Researcher: How does this 92-residue minibinder sit on its target, a DUF3240 family protein from Undibacterium?

Target: MTSSISSASPSALLCLSVPVALDDEIADFLRSHSALISGFTSVSANGMGPNSIFGSVMEQVQGKSRRQLFMSEAPIAQIDSVLTLLNDNYRGADIHFWVTPVLKSGSLR

Starting binder: GETFVFEMEDDGERYTAIVEVELFEDYARVRARLFNEKGEELPGAPEREAPLVNGYVVKEVGLVFKDEDGRAVVVALLLVVDGKVVSVELLN

A model of the two together, with the target as the first chain:
Amino acid sequence: MTSSISSASPSALLCLSVPVALDDEIADFLRSHSALISGFTSVSANGMGPNSIFGSVMEQVQGKSRRQLFMSEAPIAQIDSVLTLLNDNYRGADIHFWVTPVLKSGSLR
Amino acid sequence: GETFVFEMEDDGERYTAIVEVELFEDYARVRARLFNEKGEELPGAPEREAPLVNGYVVKEVGLVFKDEDGRAVVVALLLVVDGKVVSVELLN
């Protein structure tokens, strides 16, 4: 019996764009599912991107586009599982995701 | 703690939030109950702790509720000053 290549789950980067008000909520959620997502890094960001900085200072001050970006590397199958759970719990909360391949990752020793 | 009542509207739907704030030395504990315009309470009633610096909440606090379709309805507390909630909105 041979394992199918389709059963393999290569690593990818899960990215979540989260309203800043839900920062702690999503962080707690991910920590409670550490078997799927073992860790994450997050950073404050503007949801309008660099072009909005040139367009309107008031949009920046009002905070309506403020996001917390969460990034976590995990096998794709585990990412799919956590996205199902995120959707079940947070659909409608203005959370966006994308998944990108990871060519190489590791820890410096 | 102090209790505050806010009436809010999003996409033509009206909600009432009852927000309760407890103050501690360097954080606030925030809890909310959310009601639709029929007066029915949405499940969720989450509690969150928000850090304080000089009596101000240093980041927005979001509390998540579920409507009858299971869709998240988020009450965001945008500003808390010395335990008084001065700004609330719905995220949708």
């Amino acid at each position: 019996m041979t394992s199918s290549i389709s059963s393999a789950s290569p690593s990818a980067l899960l990215c979540l764009s989260v309203p800043v008000a839900l920062d702690d909520e999503i962080a707690d959620f991910l920590r409670s599912h550490s078997a799927l997502i073992s860790g994450f890094t997050s950073v404050s960001a503007n949801g309008m991107g660099p072009n909005s900085i040139f367009g309107s200072v008031m949009e920046q001050v009002q905070g309506k586009s403020r996001r917390q970006l969460f990034m976590s590397e995990a096998p794709i199958a585990q990412i799919d599982s956590v996205l199902t759970l995120l959707n079940d719990n947070y659909r409608g909360a203005d959370i966006h995701f994308w998944v990108t391949p990871v060519l190489k990752s590791g820890s410096l020793r | 703690g102090e209790t505050f009542v806010f009436e809010m509207e999003d996409d033509g739907e009206r909600y009432t939030a009852i927000v309760e704030v407890e103050l501690f030395e360097d954080y606030a504990r925030v809890r909310a109950r959310l009601f639709n315009e029929k007066g029915e309470e949405l499940p969720g009633a989450p509690e969150r702790e928000a850090p304080l610096v000089n009596g101000y909440v240093v980041k927005e606090v979001g509390l998540v509720f579920k409507d009858e379709d299971g869709r998240a309805v988020v009450v965001a507390l945008l500003l808390v000053v010395d335990g008084k909630v001065v700004s609330v909105e719905l995220l949708n």

Modeller: Structures and changes in binding alike are computed, not measured. Binder Gly62 and Ala72, on neighbouring strands, form backbone hydrogen bonds with target Ala21 and Arg91 respectively. Binder Val64 and Val74 supply packing, while binder Arg48 and Lys59 face an acidic patch. Each mutant is compared with the incumbent, the best design so far.

Researcher: Binder Ala76 grazes target Ala21, and Leu91 rests on target Pro19. Does p.Ala76Ile + p.Leu91Val weaken the interaction?

Modeller: Yes, the predicted interaction weakens greatly. No reliable pose emerges. Isoleucine may crowd the interface, or the shorter valine may lose packing.

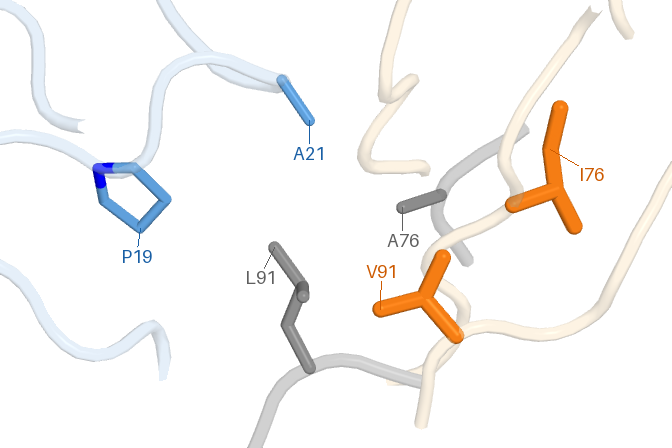
Substitutions p.Ala76Ile + p.Leu91Val overlaid on the incumbent's pose near target Pro19 and Ala21, with old side chains gray, new ones orange and target residues blue. Each close-up shows one of several predicted models, with close polar atoms joined by dashes; the text goes by what most predictions agree on, which may be fewer bonds.

Researcher: Binder Arg48 forms salt bridges with target Glu25 and Asp28, and binder Lys59 with target Asp23 and Asp24. Does p.Arg48His + p.Lys59His lose or gain affinity?

Modeller: It loses much of its predicted affinity, and its placement is uncertain. Histidine, shorter and mostly uncharged, probably cannot maintain those bridges.

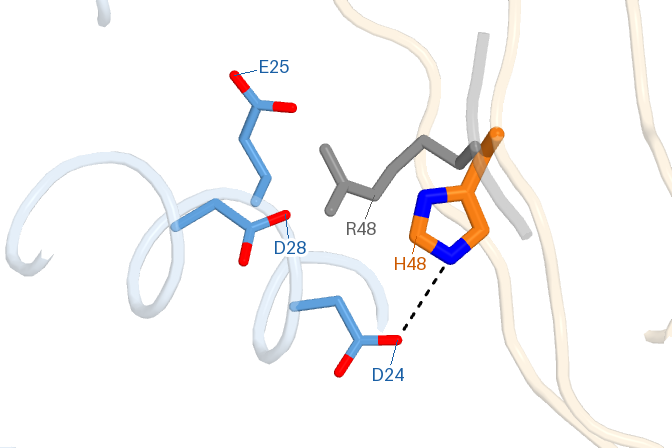
Substitution p.Arg48His beside target Asp24, Glu25 and Asp28.

Researcher: Would p.Gly62Asp + p.Leu91Val, at the contacts with target Ala21 and Pro19, hurt the binder's grip?

Modeller: Yes, modelled binding weakens sharply, with no dependable pose. A side chain at 62 may obstruct the backbone pairing, though the valine could also contribute.

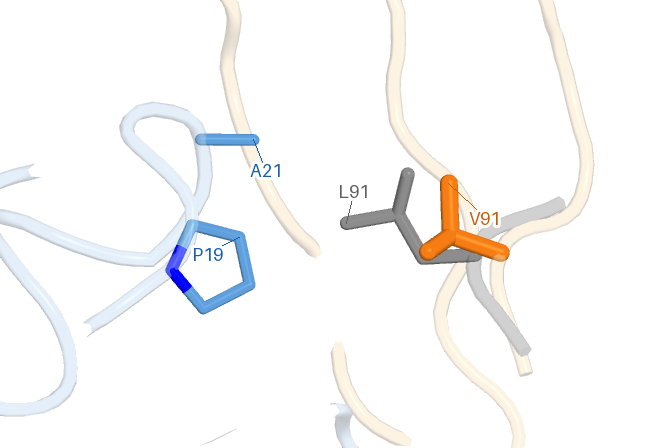
Substitution p.Leu91Val on the incumbent's pose, near target Pro19 and Ala21.

Researcher: Binder Glu60 lies against target Val20 and Ala21, and binder Ala72 against target Tyr90 and Ala93. Is p.Glu60Asp + p.Ala72Arg a good or bad idea?

Modeller: A bad idea; predicted binding drops steeply. The complex is unresolved, but aspartate may fall short and arginine may not fit.

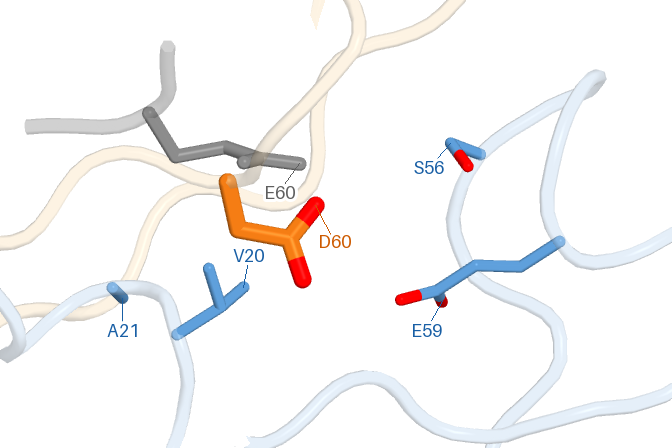
Substitution p.Glu60Asp with target Val20, Ala21, Ser56 and Glu59.

Researcher: Does p.Arg48Lys + p.Ala72Tyr, facing the acidic patch and target Tyr90 respectively, leave affinity intact?

Modeller: No, computed affinity falls heavily, without a convincing pose. Lysine preserves the charge, so its shorter reach or tyrosine's bulk could be responsible.

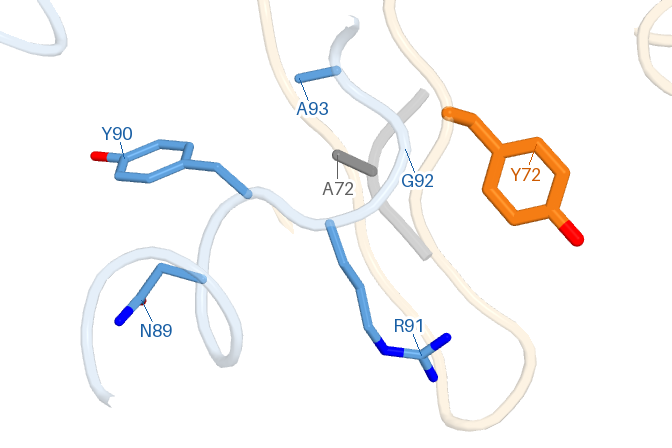
Substitution p.Ala72Tyr on the incumbent's pose, beside target residues Asn89 to Ala93.

Researcher: Binder Lys59 pairs with the target aspartates, and Glu60 touches target Val20 and Ala21. Should p.Lys59Glu + p.Glu60Arg count as a gain-of-binding mutant?

Modeller: No, it is predicted to lose binding. Binder Glu59 finds no stable partner, and Arg60 keeps the packing but approaches target Arg66. Binder Lys66 also loses its hydrogen bond to target Asn89. Both reversed charges probably suit their surroundings poorly.

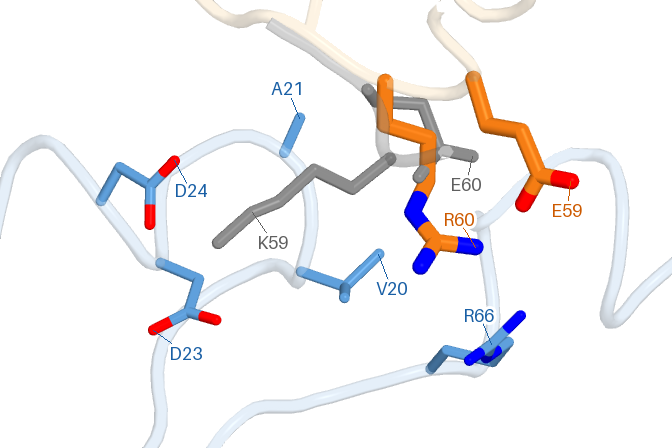
Substitutions p.Lys59Glu + p.Glu60Arg among target Val20, Ala21, Asp23, Asp24 and Arg66.

Researcher: Binder Val64 nestles against target Glu25 and Tyr90, while binder Lys66 hydrogen-bonds to the backbone of target Asp88 and Asn89. Does p.Val64Ala + p.Lys66Leu weaken the interaction?

Modeller: Yes, severely in the prediction, which leaves the docking uncertain. Alanine presumably packs less well, and leucine's side chain cannot donate hydrogen bonds.

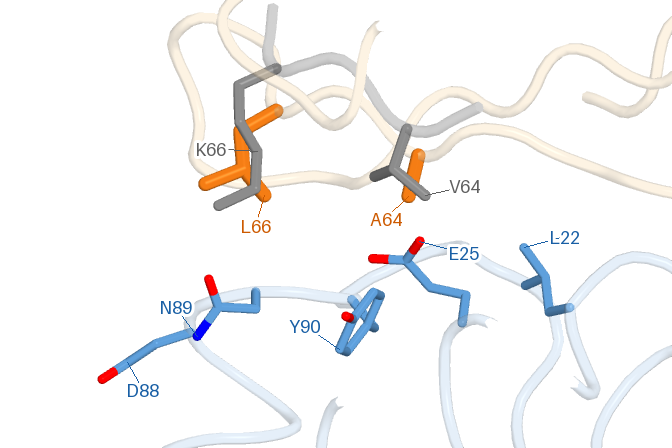
Substitutions p.Val64Ala + p.Lys66Leu near target Glu25, Asp88, Asn89 and Tyr90.

Researcher: Binder Arg48 bridges to the acidic patch, and Val61 just brushes target Ala21. Does p.Arg48Asn + p.Val61Thr lose or gain affinity?

Modeller: It shows a large predicted loss and no trustworthy pose. Removing the positive charge is a plausible cause, although threonine's effect cannot be separated.

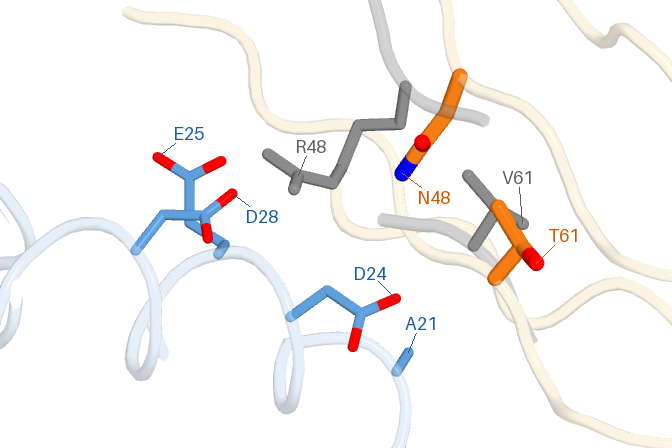
Substitutions p.Arg48Asn + p.Val61Thr with target Ala21, Asp24, Glu25 and Asp28.

Researcher: Would p.Gly62Val + p.Ala72Val, at the backbone links to target Ala21 and Arg91, hurt the grip?

Modeller: Yes, expected binding is far weaker, with no clear arrangement. Branched side chains may hold the backbones too far apart.

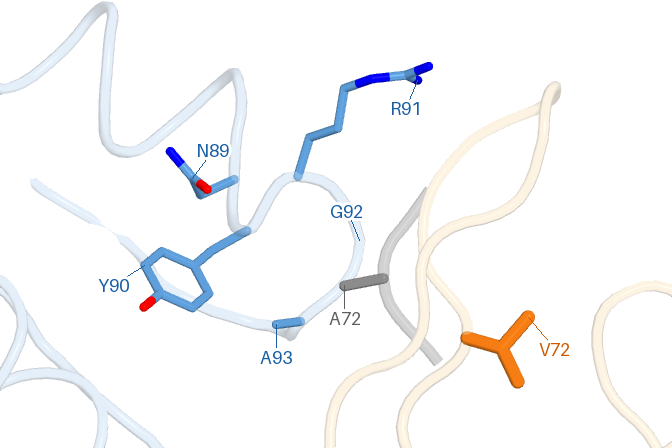
Substitution p.Ala72Val on the incumbent's pose, beside target residues Asn89 to Ala93.

Researcher: Binder Ala72 meets target Tyr90, and binder Val74 meets target Leu22 and Ala93. Is p.Ala72Tyr + p.Val74Ala a good or bad idea?

Modeller: A bad idea; modelled binding plunges, and the pose is doubtful. The pair may overfill one spot while hollowing out another.

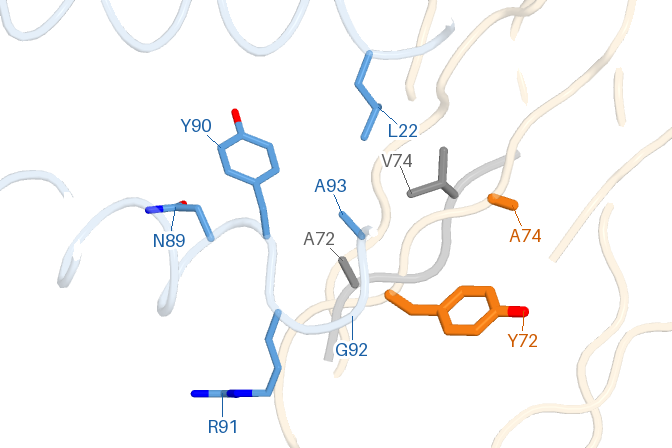
Substitutions p.Ala72Tyr + p.Val74Ala near target Leu22, Tyr90 and Ala93.

Researcher: Binder Lys59 pairs with the target aspartates, and Ala76 skims target Ala21. Does p.Lys59Gln + p.Ala76Phe leave affinity intact?

Modeller: No, predicted affinity drops greatly. Without a reliable structure, lost salt bridges and crowding by phenylalanine are both possibilities.

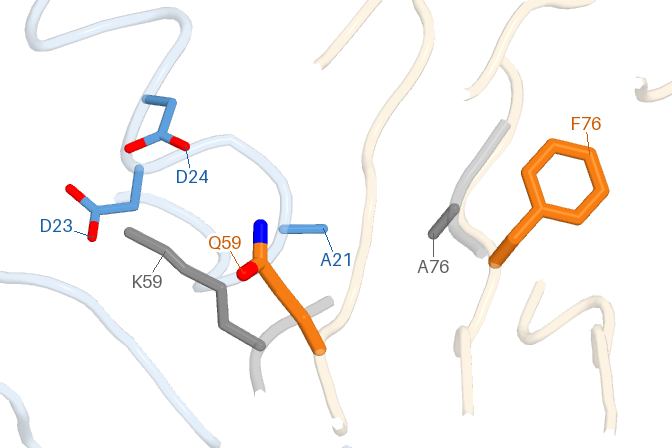
Substitutions p.Lys59Gln + p.Ala76Phe on the incumbent's pose, near target Ala21, Asp23 and Asp24.

Researcher: Binder Glu68 and Glu89 make no lasting target contact. Is p.Glu68Lys + p.Glu89Arg a gain-of-binding mutant?

Modeller: No, computed binding is about the same. Binder Arg89 reaches target Gly55, apparently to little effect. The starting design remains the incumbent.

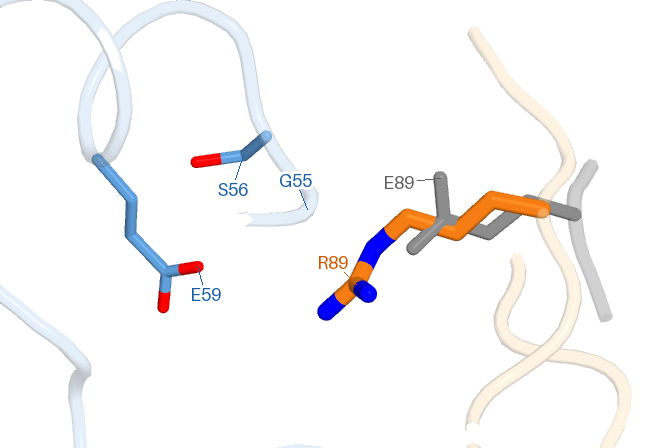
Substitution p.Glu89Arg with target Gly55, Ser56 and Glu59.

Researcher: Binder Ala45, in a loop, has no regular partner, and Glu49 grazes target Asp24. Does p.Ala45Arg + p.Glu49Asp weaken the interaction?

Modeller: No, the predicted interaction tightens, and both substitutions carry forward. Binder Arg45 forms a salt bridge with target Glu25, against which binder Arg48 now also packs. Binder Asp49 makes no consistent contact. Another positive charge at the acidic patch probably helps, though neither substitution is tested alone.

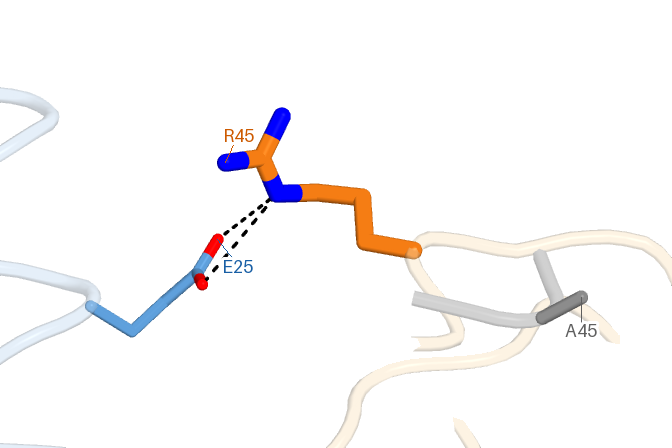
Substitution p.Ala45Arg beside target Glu25, with the earlier binder overlaid on the mutant's pose.

Researcher: Binder Arg45 now bridges to target Glu25, and Val64 touches both that residue and target Tyr90. Does p.Arg45Tyr + p.Val64Leu lose or gain affinity?

Modeller: It loses predicted affinity. Binder Tyr45 has no steady partner, Leu64 retains only target Tyr90, and binder Val74 loses target Ala93. The missing charge and altered packing may both matter.

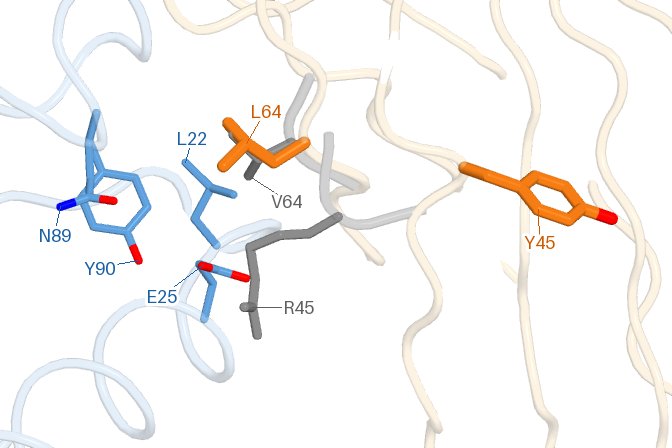
Substitutions p.Arg45Tyr + p.Val64Leu near target Leu22, Glu25, Asn89 and Tyr90.

Researcher: In this incumbent, binder Glu60 touches target Ala21 and bridges to target Arg66, while binder Glu89 touches target Lys64. Would p.Glu60Leu + p.Glu89Thr hurt the grip?

Modeller: Yes, modelled binding weakens greatly. Binder Leu60 keeps target Ala21, both new residues meet target Gln62, and binder Leu78 gains target Val61. That packing apparently cannot replace acids near the target's positive charges.

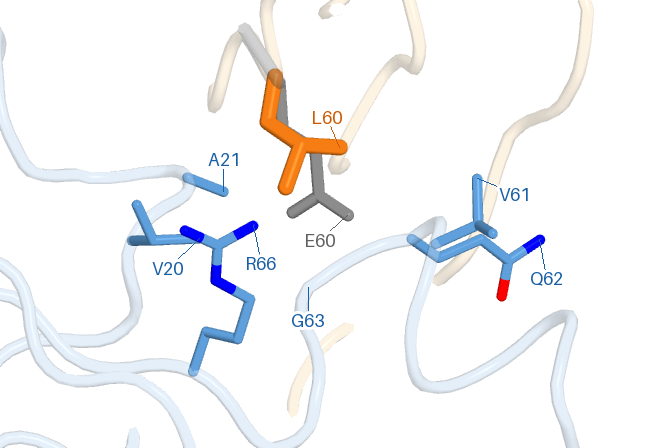
Substitution p.Glu60Leu among target Ala21, Val61, Gln62 and Arg66.

Researcher: Binder Arg48 still engages the acidic patch, and Ala72 the backbone of target Arg91. Is p.Arg48Tyr + p.Ala72His a good or bad idea?

Modeller: A bad idea; predicted binding falls sharply, and no credible pose appears. Lost charge and added bulk are again the likely causes.

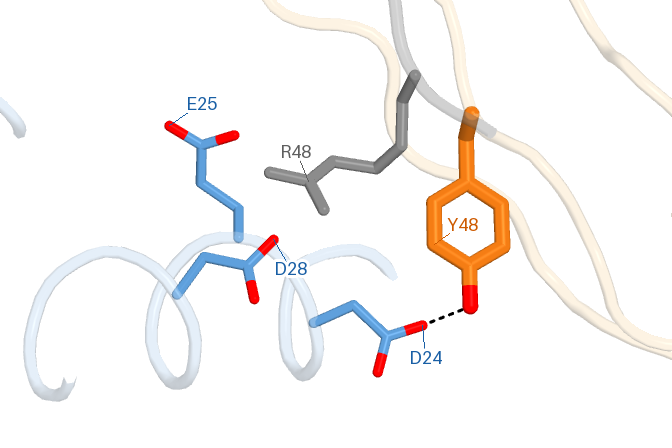
Substitution p.Arg48Tyr beside target Asp24, Glu25 and Asp28.

Researcher: Neither binder Val58, on a strand, nor Glu68, in a loop, consistently touches the target. Does p.Val58Glu + p.Glu68Lys leave affinity unchanged?

Modeller: No, predicted affinity actually increases, and both carry forward. Neither new residue makes a lasting contact. An unfavourable approach between binder Arg71 and target Arg91 disappears, but so do contacts from binder Lys59 to target Asp23 and binder Leu91 to target Pro19. The contacts do not clearly explain the gain.

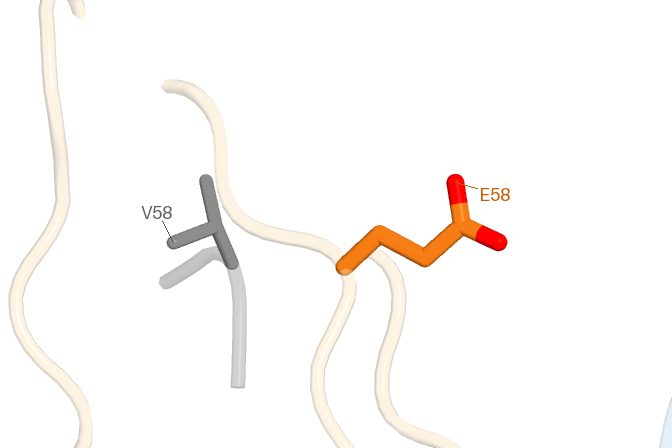
Substitution p.Val58Glu, with no target residue near enough to draw.

Researcher: Binder Arg71 lies against target Arg91 and Gly92, and binder Leu91 now brushes target Gly55. Is p.Arg71Trp + p.Leu91Phe a gain-of-binding mutant?

Modeller: No, computed binding is far weaker. Binder Trp71 spreads across target Tyr90 to Ala93, and binder Phe91 meets target Gly55, but the pose shifts. Despite new polar contacts from binder Lys59 and Lys66, the links from binder Arg45, Lys59 and Val64 to target Glu25, Asp24 and Tyr90 respectively break. The added bulk may displace a better arrangement.

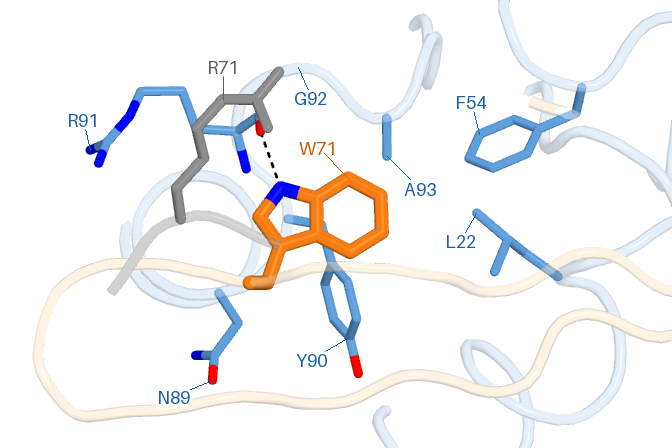
Substitution p.Arg71Trp near target residues Tyr90 to Ala93, with the earlier binder overlaid on the mutant's pose.

Researcher: Which design is best overall?

Modeller: The one carrying p.Ala45Arg + p.Glu49Asp + p.Val58Glu + p.Glu68Lys. Its predicted binding is far better than the starting design's, with a confidently modelled interface.

Final binder: GETFVFEMEDDGERYTAIVEVELFEDYARVRARLFNEKGEELPGRPERDAPLVNGYVEKEVGLVFKDKDGRAVVVALLLVVDGKVVSVELLN

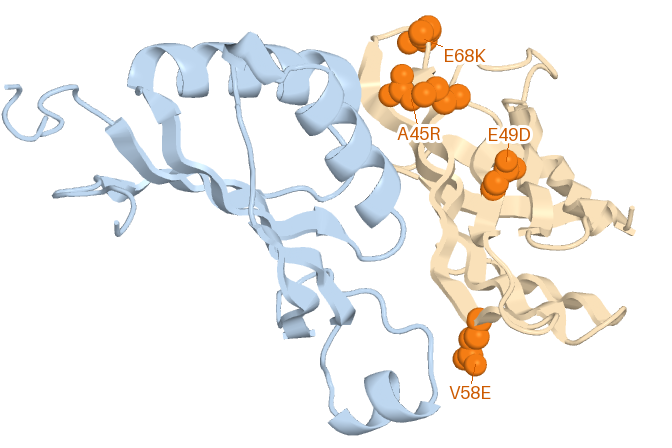
The final complex, with the target pale blue, the binder pale orange and substituted side chains as orange spheres.

Researcher: What does this target want from a binder?

Modeller: The predictions favour long, positive side chains facing target Asp24, Glu25 and Asp28, supplied by binder Arg45, Arg48 and Lys59. They favour tiny residues where the backbones pair, binder Gly62 and Ala72, and valines at 64 and 74 against target Tyr90 and Leu22 respectively. Binder Glu60 covers target Val20 and Ala21, binder Lys66 reaches the backbone of target Asp88, and binder Asp69 and Arg71 hold target Arg91.

They disfavour removing those positive charges, replacing binder Glu60, shrinking the valines or enlarging binder positions 62, 71, 72 and 76. Because the substitutions come in pairs, each position's preference remains an inference.